# A nanobody against an HxlR-type helix-turn-helix protein

Our target was an HTH hxlR-type domain-containing protein from Methanobrevibacter.

Target sequence: MNVNTQLKNFPIDNVIQLIRKKWVVQIINDLFFGKTRFHEFKEDKPKLSNRVLSSCLKEMEDNGLIKRIVDKYDKKNVRYYLTEKGRSLNKIIYEMAIFSVDSEDYTDQTKDELKTVFKERLL

Starting nanobody, numbered sequentially rather than by an antibody scheme: QLQLVETGGGLVKPGGSLRLSCVVSGMLDLASILAWVRQAPGKELEWVSSIYLSDGDTYYEDSVKGRFTISTDNAKNTLYLQMSSLKPEDTAVYYCAIRVYVLGIHIVLHWGQGTQVTVSS

In silico complex, binder last:
Amino acid sequence: MNVNTQLKNFPIDNVIQLIRKKWVVQIINDLFFGKTRFHEFKEDKPKLSNRVLSSCLKEMEDNGLIKRIVDKYDKKNVRYYLTEKGRSLNKIIYEMAIFSVDSEDYTDQTKDELKTVFKERLL
Amino acid sequence: QLQLVETGGGLVKPGGSLRLSCVVSGMLDLASILAWVRQAPGKELEWVSSIYLSDGDTYYEDSVKGRFTISTDNAKNTLYLQMSSLKPEDTAVYYCAIRVYVLGIHIVLHWGQGTQVTVSS
Repeated sequence: MNVNTQLKNFPIDNVIQLIRKKWVVQIINDLFFGKTRFHEFKEDKPKLSNRVLSSCLKEMEDNGLIKRIVDKYDKKNVRYYLTEKGRSLNKIIYEMAIFSVDSEDYTDQTKDELKTVFKERLL
Repeated sequence: QLQLVETGGGLVKPGGSLRLSCVVSGMLDLASILAWVRQAPGKELEWVSSIYLSDGDTYYEDSVKGRFTISTDNAKNTLYLQMSSLKPEDTAVYYCAIRVYVLGIHIVLHWGQGTQVTVSS
């Protein structure tokens, strides 16, 4: 039965659903920048509560963007990593970053530095 | 080339106060976010406080709220951290950092060399 082809979904809606929640893009960026731990995602995000972060990570895991790895000998030692699906968002996040950099009133030097950082981490 | 130099660390008894300074050499963007980050012996880096140069908004890690105050003197390109009611748990090397916020994340562009704060009897 080809019900899905008859429903005429807009493929971009699938991507929008993955990244539309507050904090998801920020956490994906943190993961590309090498952060893997719960407390690292909260750093310099004082408005991000433990409850909200836990909910966001669970949803990202359920959507297949991240995987949660628990240490065999210390079950409080939990790390999060991008899956292959999560990493495939790299170019989308990169272009969002470039747009944001060009939209701000930074000096040309700062713009160049930021674009280099994002290129190295995401491309 | 930006350089950051921290001063003002030292040994202080519990309950005491210290004022850290970070002098920034070079041109700061108004979009810059100045931050204090600390590292206790054998521990990971921990964000302490940030101030946004664009609007002066300040943010603090929960364990330091009400005890630490971040501020700037833009005429002197200097960042401050006033620390009061110090506890042994505040013992760490304190770093200043320049961050820029892009696409919902903070990116550290520059770090200082750090200044030691020791809180003990």

Every structure and binding change here was predicted by a computational model, and none was measured.

## CDR3 and the helix bearing target L114

Under the first swap, L109K in the binder's CDR3 loop, predicted affinity went down. The leucine had rested against target L114, and the lysine mutant could not be placed on the target with confidence. A charged side chain was presumably a poor partner for that nonpolar spot. We stayed with the starting design.

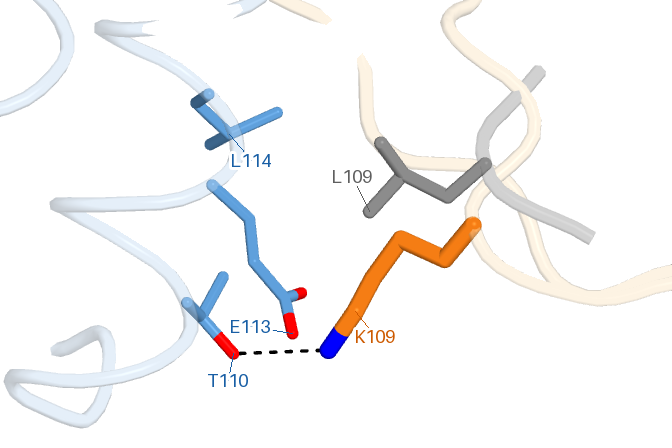
Binder swap L109K near target T110, E113 and L114, with the old side chain gray, the new one orange and target residues blue. Throughout, dashed lines are the polar contacts of just the one model drawn; a bond that most other predictions lack is treated as absent in the text.

The effect of V100I on predicted binding was favorable. Valine at this CDR3 position had touched target Y106 and L114, and isoleucine kept both partners. Its extra carbon probably filled the space between them more snugly. This mutant became the best design so far.

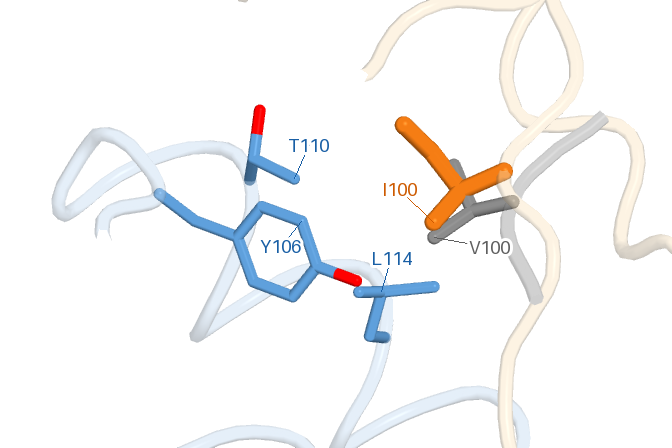
Binder swap V100I beside target Y106, T110 and L114.

When introduced into that design, L109R impaired modelled binding. Arginine replaced the leucine that met target L114, and no reliable complex emerged. You might have expected a positive charge to suit nearby target E113, but neither arginine nor lysine brought a net gain. L109 stayed.

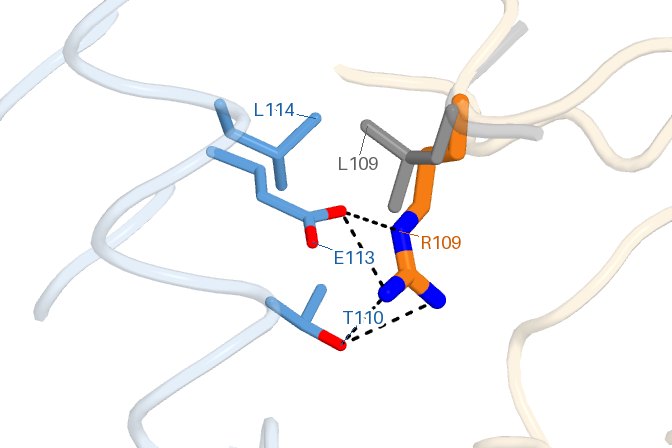
Binder swap L109R beside target T110, E113 and L114.

With I107W, computed affinity fell sharply. This CDR3 isoleucine had nestled among target F33, L114, V117 and F118, whereas the tryptophan mutant had no dependable placement. Tryptophan is hydrophobic too, so the likely trouble was fitting its double ring among those neighbors. We kept I107.

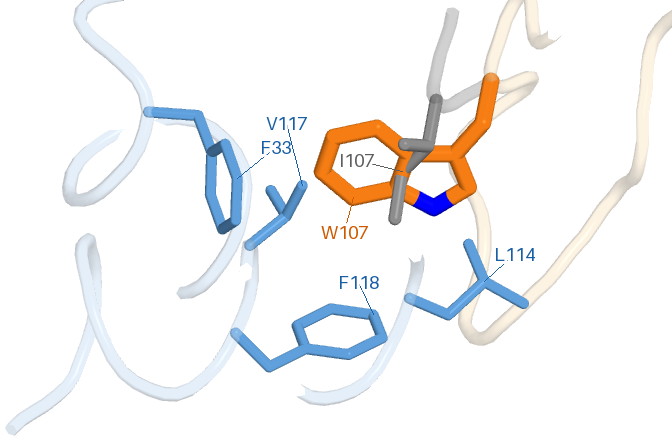
Binder swap I107W among target F33, L114, V117 and F118.

## CDR1 and the nonpolar face of CDR3

The joint effect of D29Y and V102F on predicted binding was strongly detrimental. In CDR1, D29 had lain against target Y106, T107 and T110, hydrogen bonding to both threonines and to the backbone of T107. In CDR3, V102 had touched target L114 and F118. How the mutant would sit remained uncertain. Lost hydrogen bonds, crowding by the rings, or both could have been responsible, and neither swap went forward.

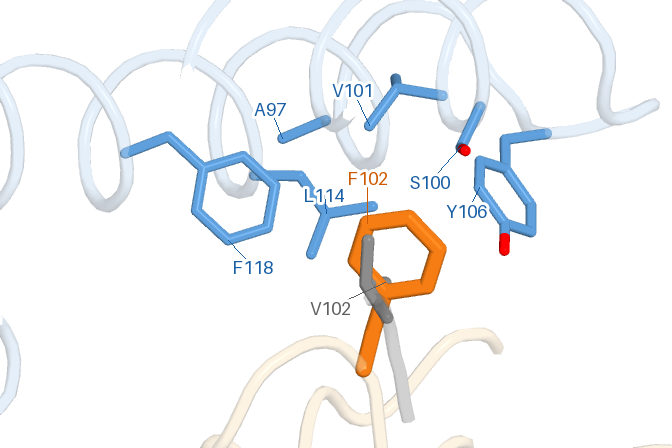
Binder swap V102F amid target A97, S100, V101, Y106, L114 and F118.

Introducing L109S severely impaired modelled binding. The leucine's contact with target L114 gave way to a complex too uncertain to interpret. Serine, small and polar, probably offered little to cover that nonpolar neighbor, and the swap was dropped.

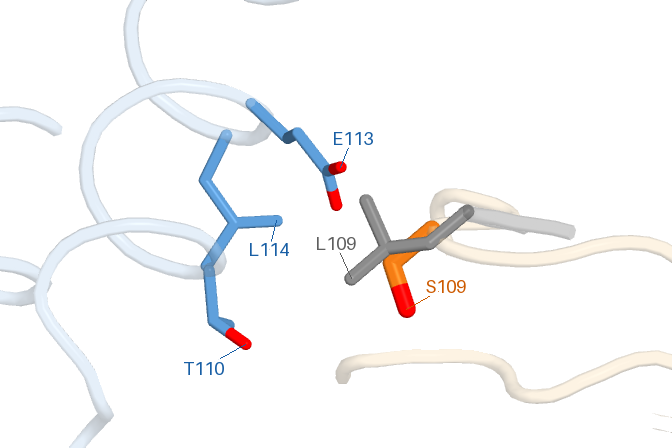
Binder swap L109S near target T110, E113 and L114.

Under L109Y, expected affinity dropped steeply. With tyrosine replacing the leucine against target L114, there was again no trustworthy pose. Charged, small and aromatic replacements had now all fared worse, which suggested that both leucine's shape and its hydrocarbon character mattered. It remained in place.

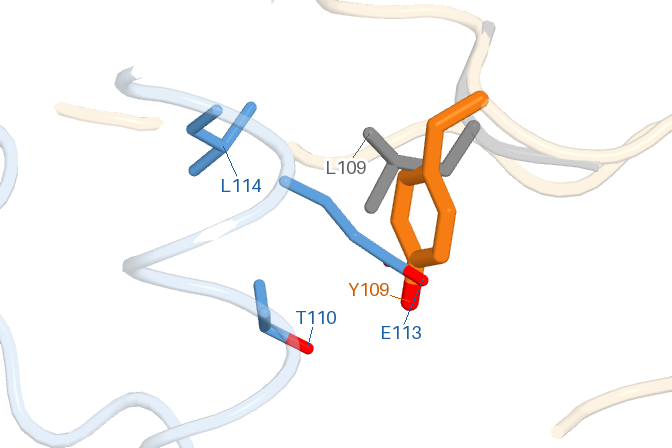
Binder swap L109Y, laid onto the earlier design's pose, with target T110, E113 and L114.

The combined effect of I100Y, V102R and I105L on computed binding was very unfavorable. Beforehand, binder I100 had met target Y106 and L114, V102 had met L114 and F118, and I105 had met F33. Afterward, the binder had no convincing position. Putting arginine into nonpolar surroundings was one plausible cost, but the three swaps could not be judged separately. All were discarded.

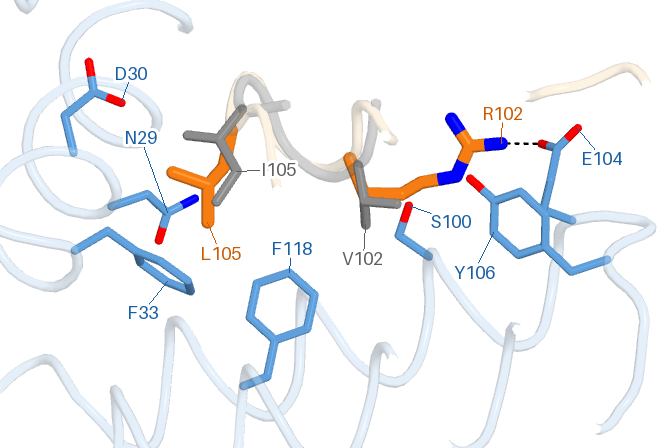
Binder swaps V102R and I105L with target N29, D30, F33, S100, E104, Y106 and F118.

When introduced together, L30S and V102I improved predicted binding. Position 30 in CDR1 made no persistent target contact as either leucine or serine. At 102, valine had touched target L114 and F118, while isoleucine reached target S100, V101 and F118. Binder I100 also picked up target T110. The pair went forward in the new best design so far, although this mutant alone could not tell us which swap had helped.

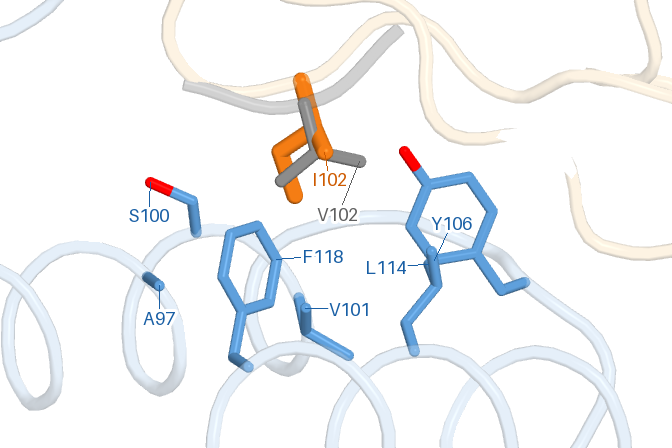
Binder swap V102I amid target A97, S100, V101, Y106, L114 and F118.

Under the reverse swap, I102V, with S30 retained, predicted affinity went down. Valine kept target F118 but lost S100 and V101, and a new contact between binder I105 and target F118 apparently did not compensate. This comparison isolated a benefit from isoleucine, probably its longer reach toward the helix bearing target V101. We kept I102.

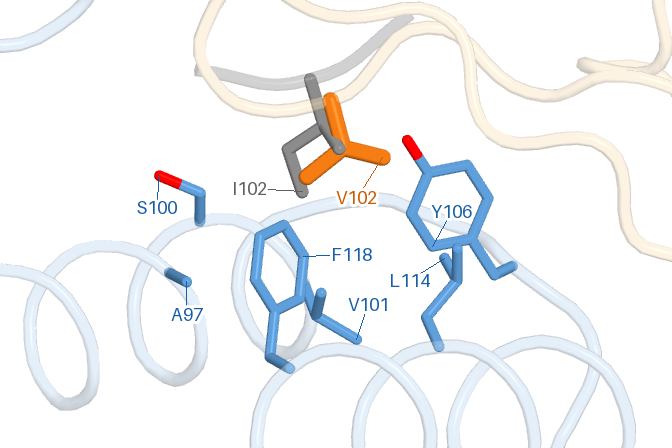
Binder swap I102V amid target A97, S100, V101, Y106, L114 and F118.

The effect of L103M, next door in CDR3, was favorable for modelled binding. Leucine had touched target A97 and F118. Methionine kept those and added target M96, while binder I105 gained target K35. The flexible, unbranched side chain may have followed this helical surface more closely. M103 joined the best design so far.

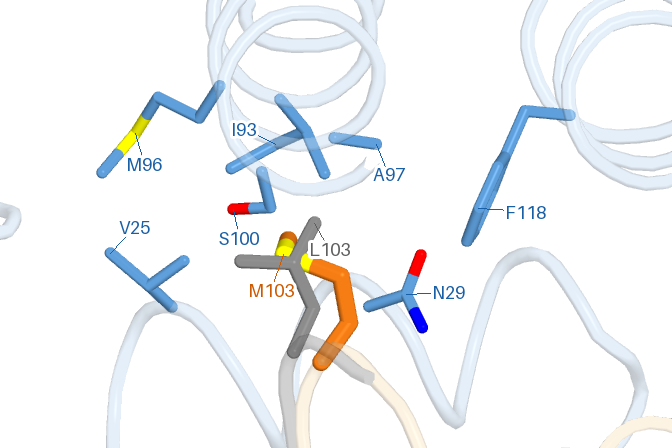
Binder swap L103M among target V25, N29, I93, M96, A97, S100 and F118.

## Polar contacts around target D44, T107 and E113

Brought into CDR3 together, I98R, H106Y and V108T improved computed binding. Binder I98 had lacked a lasting target contact, whereas arginine formed a hydrogen bond to target T110 and a salt bridge with target E113. Binder H106 had touched and hydrogen bonded to target D44, and tyrosine stayed against that residue with a backbone hydrogen bond. Position 108 had no steady partner before or after. The salt bridge was a tempting explanation, but no mutant tested it alone. All three swaps were carried forward.

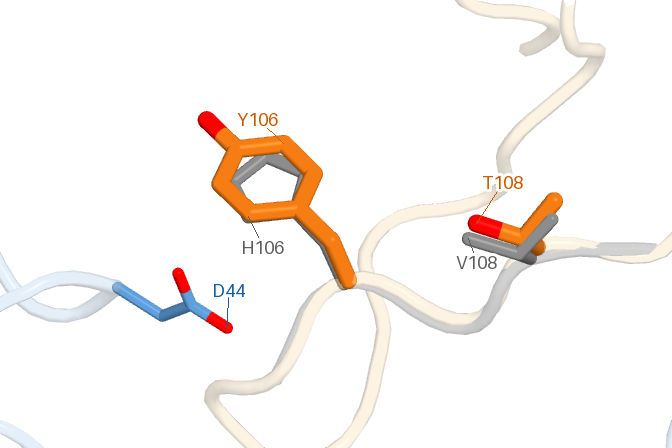
Binder swaps H106Y and V108T with target D44.

Under D29S and Y101H, predicted affinity fell a long way. Binder D29 had supplied the hydrogen bonds to target T107 and T110, while Y101 in CDR3 had leaned on target D44 and hydrogen bonded to its backbone. The mutant yielded no credible arrangement. Both replacements were shorter and might have failed to reach those partners. Neither was kept.

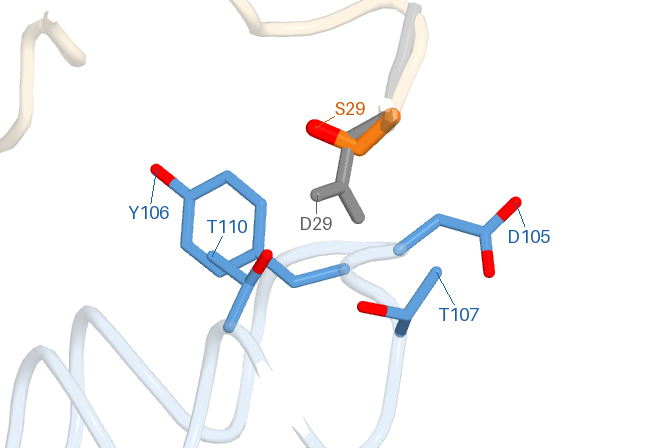
Binder swap D29S, laid onto the earlier design's pose, near target D105, Y106, T107 and T110.

The effect of D29S with Y101D on modelled binding was also strongly detrimental. The same contacts were at stake, and the complex was again unresolved. Aspartate at 101 might have repelled target D44, but that would not explain the histidine mutant. Because both mutants carried D29S, we could not divide the blame between the positions. The binder retained D29 and Y101.

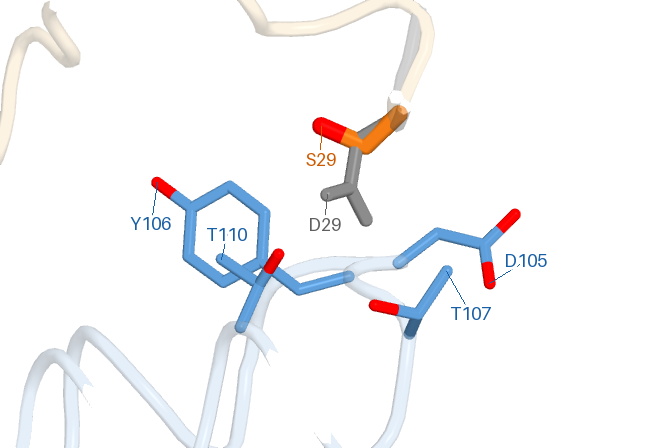
Binder swap D29S from this mutant, overlaid on the earlier design's pose, with target D105, Y106, T107 and T110.

## CDR2, CDR3 and the patch around target F33

When introduced together, L53V, R99M and I107V greatly impaired predicted binding. Neither position 53 in CDR2 nor position 99 in CDR3 held a consistent target contact, before or after. Valine at 107 kept target L114, V117 and F118 but lost F33.

Elsewhere, binder Y101 lost its hold on target D44, and binder M103 traded packing against target N29 for a backbone hydrogen bond. Binder I102 gained target Y106, and the framework's E44 came near the like-charged target E40. The losses at target F33 and D44 could have contributed, though no single swap could be blamed. This mutant was set aside.

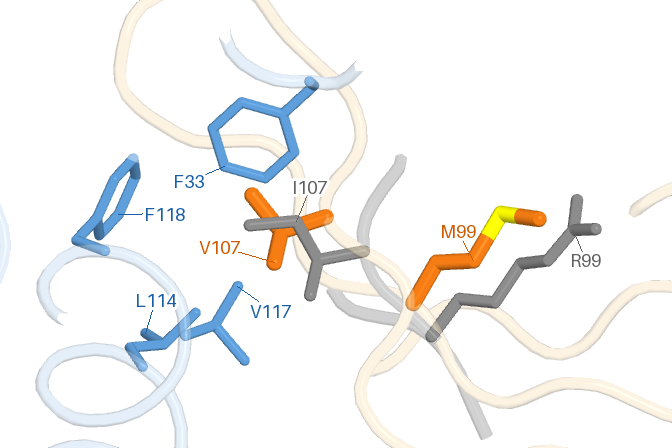
Binder swaps I107V and R99M with target F33, L114, V117 and F118.

## The whole interface

The best design overall carried L30S, I98R, V100I, V102I, L103M, H106Y and V108T. It was predicted to bind far better than the start, and its interface was modelled with confidence.

Final sequence: QLQLVETGGGLVKPGGSLRLSCVVSGMLDSASILAWVRQAPGKELEWVSSIYLSDGDTYYEDSVKGRFTISTDNAKNTLYLQMSSLKPEDTAVYYCARRIYIMGIYITLHWGQGTQVTVSS

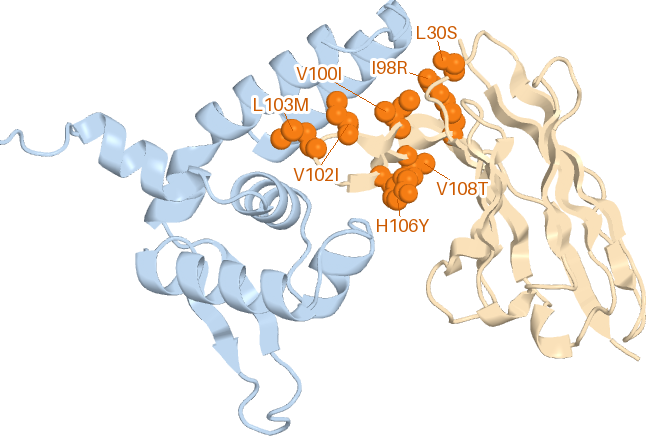
The final complex, with the target pale blue, the binder pale orange and side chains that differ from the start as orange spheres.

So what did this target want from a binder? The predictions favored medium-sized hydrophobic side chains along CDR3. Isoleucine beat valine at 100, against target Y106 and L114, and at 102, against target S100, V101 and F118. Methionine beat leucine at 103, beside target A97 and F118. Binder I107 spanned target F33, L114, V117 and F118, flanked by I105 on target F33 and L109 on target L114.

Around that core, the favored design supplied polar partners: D29 for target T107 and T110, R98 for target T110 and E113, and tyrosines at 101 and 106 for target D44. These positions changed only in combinations, so their individual value was less certain.

The predictions argued against tryptophan at 107 and against lysine, arginine, serine or tyrosine at 109. They also disfavored combinations that replaced D29 or Y101, shortened I107, or put a ring or a charge at 102. In the nonpolar core, they favored small adjustments of reach and shape.